The starting design was a 93-residue helical minibinder directed at a response regulator receiver domain-containing protein from Seleniivibrio.

Target sequence: MRKRVLLIDDEEYFRSSVKIALKREGIQVTDEQDGTDGMRNIMLSMSTGDLYDLIILDIMMPGLTGIDILEFILQNELDIPVIVVTGYMDYDLRFFCSNIKRIKVMEKPFSHDMLVSEVLSMLSGGANER

Starting binder: SEEKKRKLRELLKKLNELRAEFNEKVPGITKEERKEFVRKIIDIVDEVSAVMDERVRRVLRVGRVVMKENAEVIDIDAFFHSLSKFMERNIRR

Predicted structure:
């Protein structure tokens, strides 16, 4: 069964590097450069019942922000693991970390291997079905 | 504001009435009937958007497009549920 990951980040190099690395692990990746298109993909996946297995999300993006997306996930009780990738540490994510069941925050800088490892770990952690 | 809450209560009543009508038609619902229900939900979304701030309007606009472009296959009940919960939270604050 191929895992599906949604990658939302406005940095083209980061998206390209991560997409390639995840594809090498057999993961299907959809990437978007802004939060509006990211949100559209999330809503469409809900409407068809084919949810993503994990979302990688930057906070500061053009269009809808990563916070808008986190609020949507929480409001709709979407049971999707989220990795927040951020270089901006002044933003307080404690509310989301307390209220979203499977969320991890990774502060830039980190190696892409570290991100791939975390993705694989979180995808495996879904073995405890609810 | 109290004016926003009052309008949201009115729209929530409309949404609940529409949901009840949808549930009565679900067995055997036609593609044309589905499109009509989606259109009516979009009308309510537009009225909700009119009383919300721009940040919320942007999210609702995305949902509006998704519903319109996928009217024949969308899980309409999921959208009823999501919109009603959203409105209830904003009524309660």
């Amino acid at each position: 069964m191929r895992k599906r990951v949604l990658l939302i980040d406005d940095e083209e190099y980061f998206r390209s590097s991560v997409k390639i690395a995840l594809k090498r692990e057999g993961i299907q990746v959809t990437d978007e450069q802004d939060g509006t298109d990211g949100m559209r993909n999330i809503m469409l996946s809900m409407s068809t019942g084919d949810l993503y297995d994990l979302i990688i999300l930057d906070i500061m993006m053009p269009g809808l922000t990563g916070i808008d997306i986190l609020e949507f996930i929480l409001q709709n009780e979407l049971d999707i693991p989220v990795i927040v990738v951020t270089g901006y540490m002044d933003y307080d994510l404690r509310f989301f970390c307390s209220n979203i069941k499977r969320i991890k925050v990774m502060e830039k800088p980190f190696s892409h291997d570290m991100l791939v490892s975390e993705v694989l770990s979180m995808l495996s952690g879904g073995a405890n079905e609810r | 504001s109290e004016e926003k809450k009052r309008k949201l209560r009115e729209l929530l009543k409309k949404l609940n009435e529409l949901r009840a009508e949808f549930n009565e038609k679900v067995p055997g619902i036609t593609k044309e009937e589905r499109k009509e229900f989606v259109r009516k939900i979009i009308d309510i979304v537009d009225e909700v958007s009119a009383v919300m701030d721009e940040r919320v309007r942007r999210v609702l606009r995305v949902g509006r497009v998704v519903m319109k472009e996928n009217a024949e296959v969308i899980d309409i009940d999921a959208f009823f549920h999501s919109l009603s919960k959203f409105m209830e939270r904003n009524i309660r604050r």

All structures and binding effects described here were predicted by computation, with no experimental measurements.

The binder met a mostly helical face of the target with its third and fourth helices and the loop between them. On helix 3, Arg55 formed salt bridges with target Asp68 and Glu71, while Arg58, Val59, Val62 and Val66 covered a patch made of target Met39, Arg40, Met43 and Leu64. Binder Ile74, Asp75 and Phe79 gathered around target Ser47. On helix 4, Ser82 hydrogen-bonded to target Asn76, Lys85 paired with target Glu77, and Arg89 reached target Gln75.

## Variant 1: R58K/D75N/F86Q

Carrying R58K/D75N/F86Q, the modelled complex appeared more stable than that of the starting design. Binder Lys58 rested on target Leu64 as the arginine had. In the loop, Asn75 lay against target Ser47 without the aspartate's backbone hydrogen bond. On helix 4, Phe86 had only grazed target Gln75, whereas Gln86 hydrogen-bonded to it, plausibly a better match for a polar partner. Binder Phe79 also reached target Met43. The credit could not be divided among the replacements, and all three were carried forward as the running best.

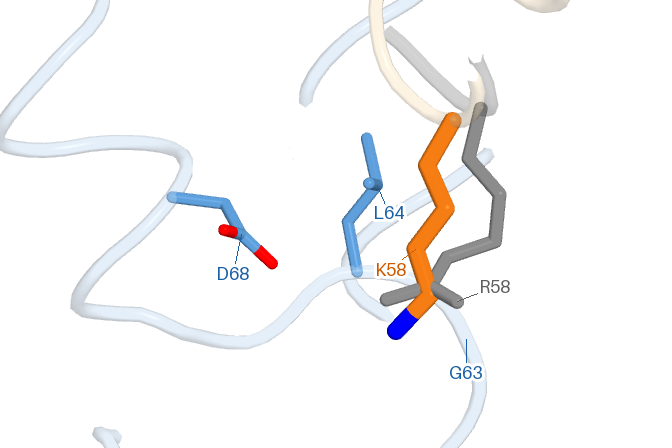
R58K near target Gly63, Leu64 and Asp68, with the old side chain in gray, the new one in orange and target residues in blue. Here and below, any dashes link polar atoms that lie close in one sampled model; a bond that most other predictions lack is treated as absent in the text.

## Variant 2: K85Y

Predicted affinity for the K85Y variant went down sharply. Binder Lys85 had formed a salt bridge with target Glu77, while the tyrosine leaned on target Gln75 instead. A neutral ring seemed a poor substitute for a flexible, positive side chain beside this acidic loop residue, and the lysine stayed.

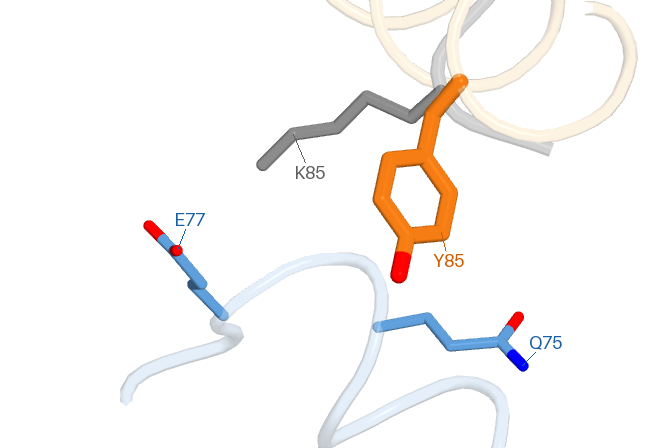
K85Y with target Gln75 and Glu77.

## Variant 3: V62I

When V62I was put into the binder, computed affinity for the target roughly held. Isoleucine kept the valine's contacts on helix 3 with target Met39, Arg40 and Met43 and extended to Thr36 and Leu64, but binder Phe79 lost touch with target Met43. The site apparently tolerated a slightly larger side chain with the same branching near the backbone. Val62 was retained.

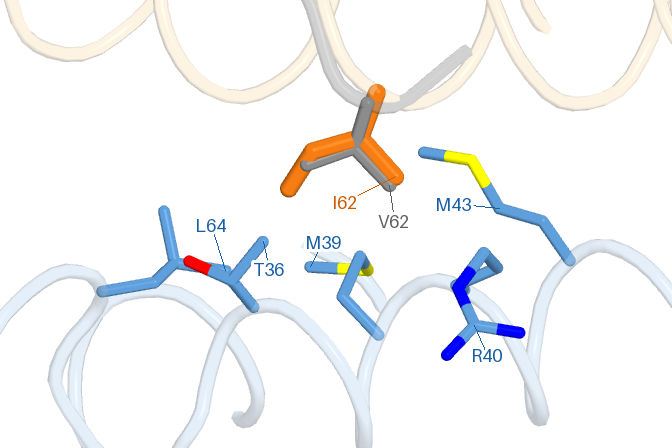
V62I among target Thr36, Met39, Arg40, Met43 and Leu64.

## Variant 4: S82N/K85T/Q86V

The S82N/K85T/Q86V variant's affinity was estimated to be lower than that of the running best. Binder Asn82 preserved the hydrogen bond to target Asn76, but Thr85 gave up the salt bridge to Glu77 and Val86 the hydrogen bond to Gln75. The short side chains probably could not reach from helix 4 to those partners. A new salt bridge between binder Glu69 and target Arg40 did not compensate, and the set was dropped.

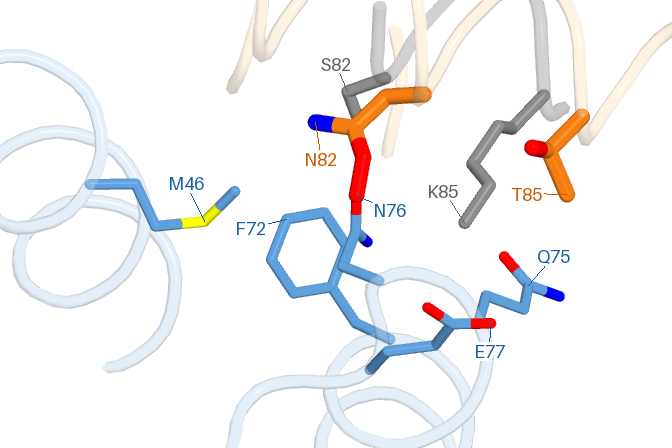
S82N and K85T near target Gln75, Asn76 and Glu77.

## Variant 5: K58Q/G63R/K85F

With K58Q/G63R/K85F, the predicted complex appeared far less stable than the running best. No reliable binding arrangement emerged, so there were no new contacts to read. The replacements removed the binder lysines next to target Leu64 and Glu77 and put a charge near the hydrophobic target Met43. Any of these might have contributed, and none was kept.

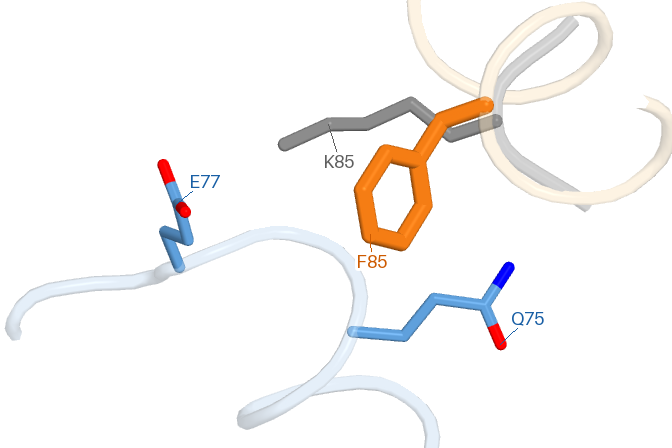
K85F laid onto the earlier design's pose, with target Gln75 and Glu77.

## Variant 6: V62A/F79I

Predicted affinity for V62A/F79I fell steeply. Binder Ala62 touched target Leu64 in place of Met39, Arg40 and Met43, and Ile79 kept no lasting contact where the phenylalanine had covered Met43 and Ser47. The binder shifted, with its Lys58 taking over target Asp68 from Arg55. Shrinking both side chains probably removed the packing that held it in place. The variant was discarded.

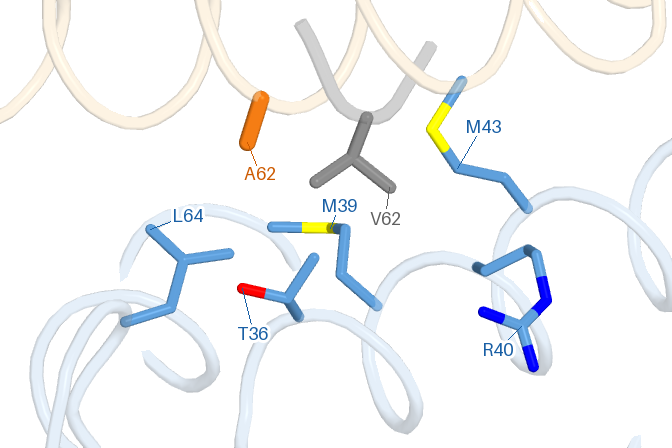
V62A with target Thr36, Met39, Arg40, Met43 and Leu64.

## Variant 7: R55V/K58Y/R89H

Putting R55V/K58Y/R89H into the binder greatly lowered its expected affinity, and the model could not place it with confidence. Binder Arg55 had paired with target Asp68 and Glu71, Lys58 had lain on Leu64, and Arg89 had skimmed Glu71 and Gln75. Stripping positive charge from around this acidic patch was a plausible cause, though no replacement was isolated. The running best stood.

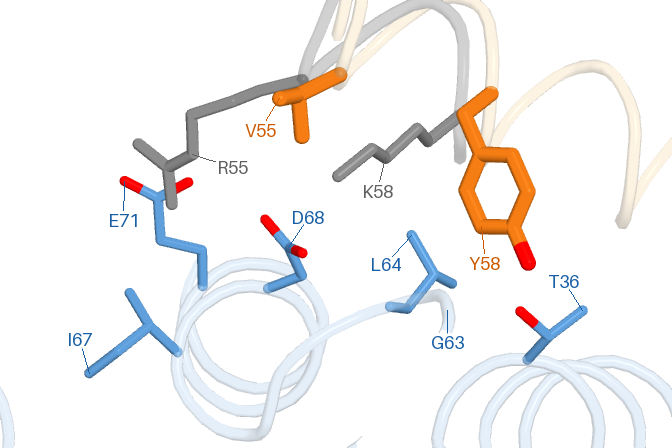
R55V and K58Y laid onto the earlier design's pose, near target Leu64, Asp68 and Glu71.

## Variant 8: V59T/I74M/S82Y

The affinity of V59T/I74M/S82Y was estimated to be far below that of the running best. Binder Val59 had nestled against target Met39 and Phe72, which the more polar threonine only brushed. Met74 stayed on target Ser47 as the isoleucine had, and Tyr82 traded the hydrogen bond to target Asn76 for packing on Asn76 and Phe72. A hydroxyl in a hydrophobic patch or an oversized ring at 82 could have been responsible. None was adopted.

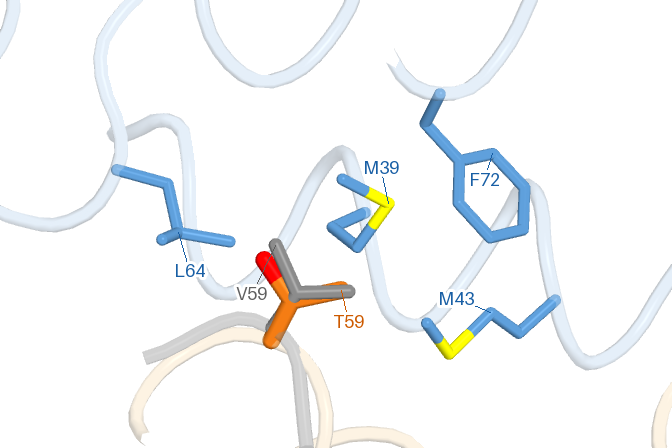
V59T with target Met39, Met43, Leu64 and Phe72.

## Variant 9: N75A

Carrying N75A, the computed complex appeared much less stable than the running best and had no dependable pose. The binder's loop asparagine had rested against target Ser47. That modest contact hardly explained so large a loss, although asparagine may also have supported the shape of the loop. Asn75 remained.

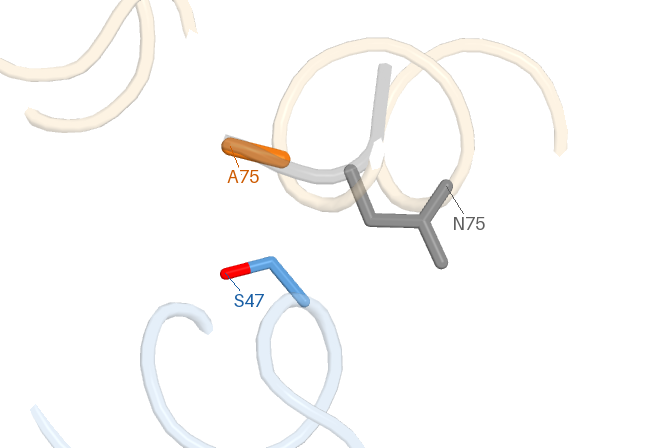
N75A laid onto the earlier design's pose, beside target Ser47.

## Variant 10: G63F

Predicted affinity for the G63F variant went up. Binder Gly63 on helix 3 had scarcely reached target Met43, and the new ring packed against it, probably filling vacant space beside a hydrophobic side chain. Binder Phe79 gained target Met46, and Asn75 gained a backbone hydrogen bond to Ser47. The salt bridge from binder Lys85 to target Glu77 disappeared, so that pairing alone was unlikely to explain the earlier K85Y result. Phe63 joined the running best.

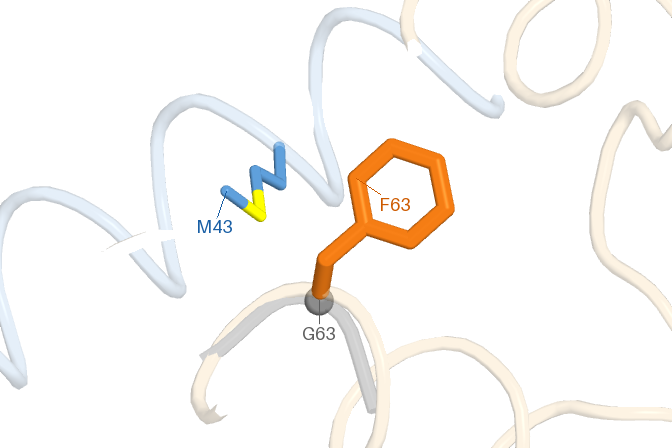
G63F beside target Met43.

## Variant 11: N75T

With N75T in the binder, modelled affinity fell. Threonine still hydrogen-bonded to the backbone of target Ser47 but lacked the asparagine's packing there. Binder Val59 also lost target Met39, and Gln86 its packing on Gln75. Hydrogen bonding alone seemed insufficient at this loop position, and Asn75 was kept.

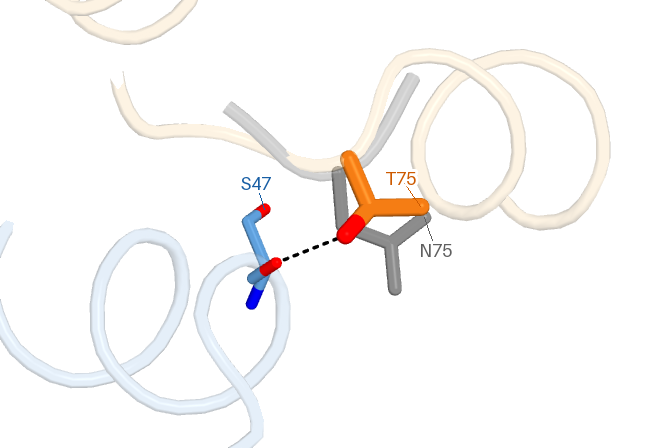
N75T beside target Ser47.

## Variant 12: V59I/V62L/F79R

The V59I/V62L/F79R variant's affinity was estimated to be much lower than that of the running best, with no trustworthy pose. The replacements enlarged the binder valines on target Met39 and put a charge where Phe79 had covered target Met43, Met46 and Ser47. Crowding or a charge against the methionines could have caused the loss, and the set was rejected.

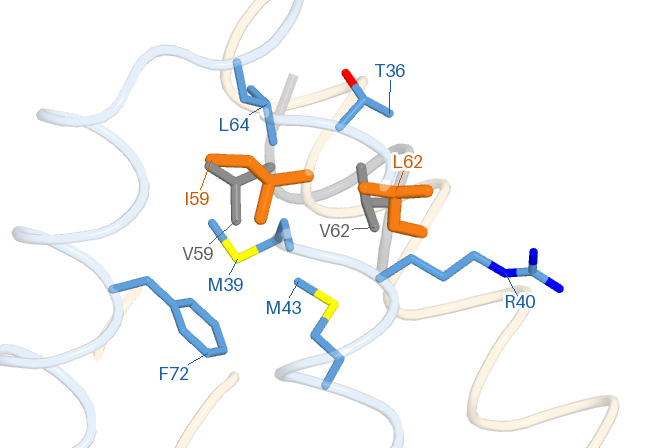
V62L and V59I near target Met39, Arg40, Met43 and Phe72.

## Variant 13: F63Y/R89Y

Carrying F63Y/R89Y, the predicted complex appeared more stable than the running best. Binder Tyr63 kept target Met43 and also reached Phe72. On helix 4, Tyr89 lay against target Gln75, which the arginine had only skimmed. Binder Ser82 gained target Met46, and the salt bridge from Lys85 to target Glu77 returned. Broader coverage by the rings may have helped, though their separate effects were unknown. Both were carried forward.

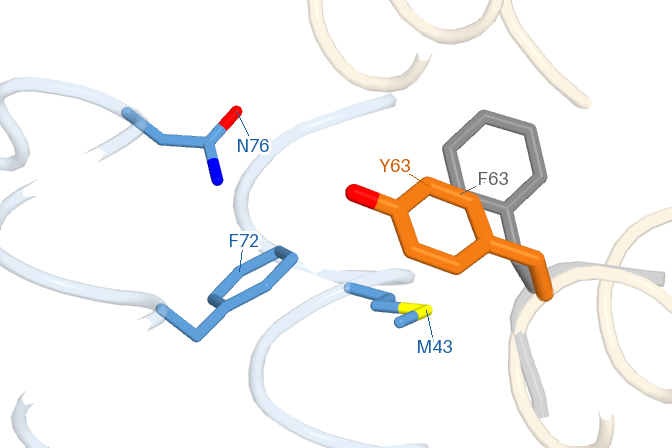
F63Y with target Met43, Phe72 and Asn76.

## Variant 14: V62L

Predicted affinity for V62L dropped steeply. The leucine reached target Thr36 and Leu64 but lost Arg40. Nearby, binder Val59, Val66 and Asn70 lost their packing on target Met39, Arg40 and Leu44, respectively. Since isoleucine had been tolerated, shape was a likelier cause than size: leucine branches farther from the backbone and may have nudged helix 3 off the surface. Val62 stayed.

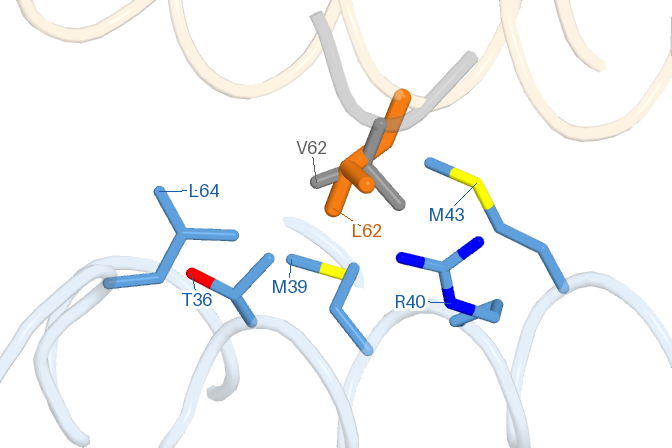
V62L among target Thr36, Met39, Arg40, Met43 and Leu64.

## Variant 15: V62L/N75S/S82A

When V62L/N75S/S82A was introduced, computed affinity fell a long way. Binder Leu62 kept the valine's partners this time, but Val59 again lost target Met39. Ser75 retained a backbone hydrogen bond to target Ser47 without the packing, and Ala82 only grazed target Met46 and Asn76. V62L alone had already caused a large predicted loss, so the other replacements could not be judged. All were dropped.

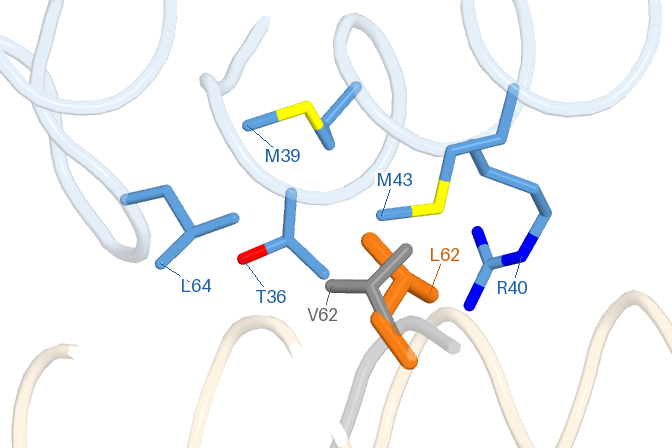
V62L with target Thr36, Met39, Arg40, Met43 and Leu64.

## Variant 16: R93Q

The R93Q variant's affinity was estimated to be close to that of the running best. The binder's terminal Arg93 had formed a salt bridge with target Glu71, whereas glutamine made no persistent contact. A charge pair at a presumably mobile chain end seemed to contribute little. The running best was unchanged.

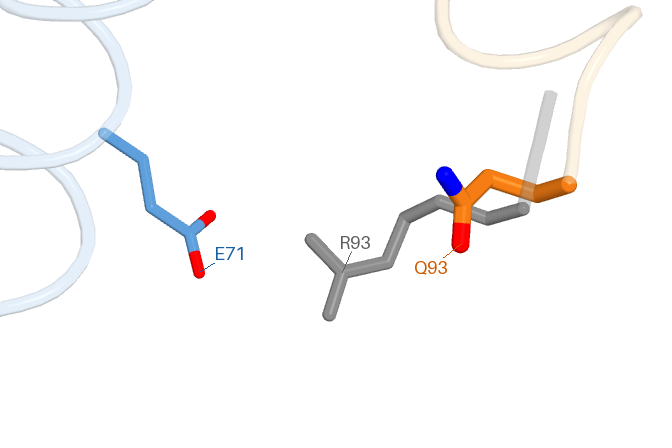
R93Q near target Glu71.

## Variant 17: S82I

Carrying S82I, the modelled complex appeared more stable than the running best. Isoleucine gave up the serine's hydrogen bond to target Asn76, kept Met46 and added Phe72. Binder Val59 also regained target Phe72, while Tyr63 lost it and Val66 lost Met43. A medium-sized hydrophobic side chain on helix 4 apparently suited the space by target Met46 and Phe72 better than a small polar one. Ile82 entered the running best.

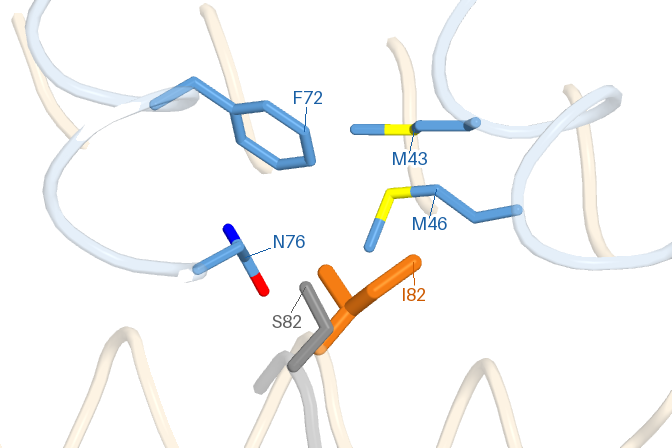
S82I with target Met43, Met46, Phe72 and Asn76.

## Variant 18: K58R/I82F/K85R

Predicted affinity for K58R/I82F/K85R went down substantially. Both binder arginines preserved the lysines' salt bridges, to target Asp68 and Glu77, although Arg58 exchanged a hydrogen bond to the backbone of target Gly63 for packing on Leu64. Phe82 kept target Met46 but lost Phe72. Binder Val59 lost that ring too, and Tyr89 lost its hydrogen bond to target Glu71. Excess bulk at 82 would fit the earlier tyrosine variant, but neither ring was tested alone. The set was not kept.

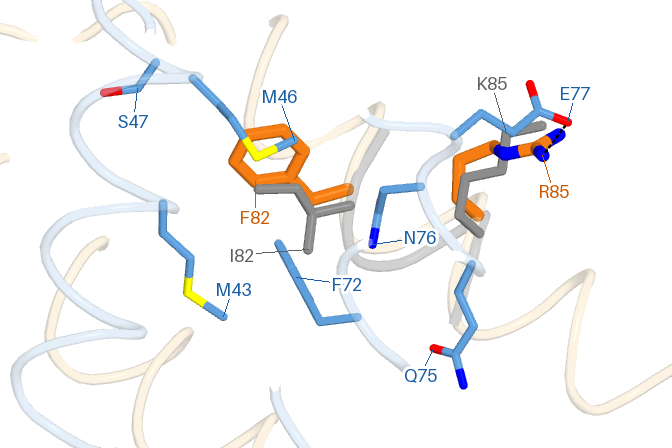
I82F and K85R near target Met46, Phe72, Asn76 and Glu77.

## The final design and the target's preferences

The best design overall was variant 17, which differed from the start by R58K/G63Y/D75N/S82I/F86Q/R89Y. It had a confidently modelled interface and was predicted to bind far better than the starting design.

Final binder: SEEKKRKLRELLKKLNELRAEFNEKVPGITKEERKEFVRKIIDIVDEVSAVMDERVRKVLRVYRVVMKENAEVINIDAFFHILSKQMEYNIRR

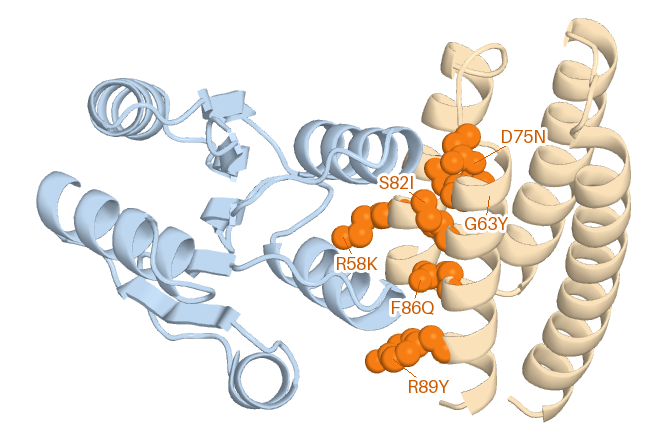
The whole final complex, with the target in pale blue, the binder in pale orange and the side chains that differ from the start as orange spheres.

The predictions favored closely fitted hydrophobic cover over target Met39, Met43, Met46 and Phe72. On the binder, that meant valine or isoleucine at 62, an aromatic ring at 63 and isoleucine at 82. Val59 and Phe79 completed this core, though they were only ever replaced alongside other residues.

Around the core, the favored design placed Arg55 and Lys58 against target Asp68 and Glu71, Lys85 near Glu77, Gln86 and Tyr89 on Gln75, and Asn75 against Ser47. The terminal Arg93 appeared dispensable.

The clearest replacements to avoid, each predicted to weaken binding on its own, were leucine at 62, alanine or threonine at 75, and tyrosine at 85. Evidence from combined replacements also argued, less firmly, against shrinking the core, adding polar or charged groups to it, placing a ring at 82, or removing the positive charges that faced the target's acidic patch.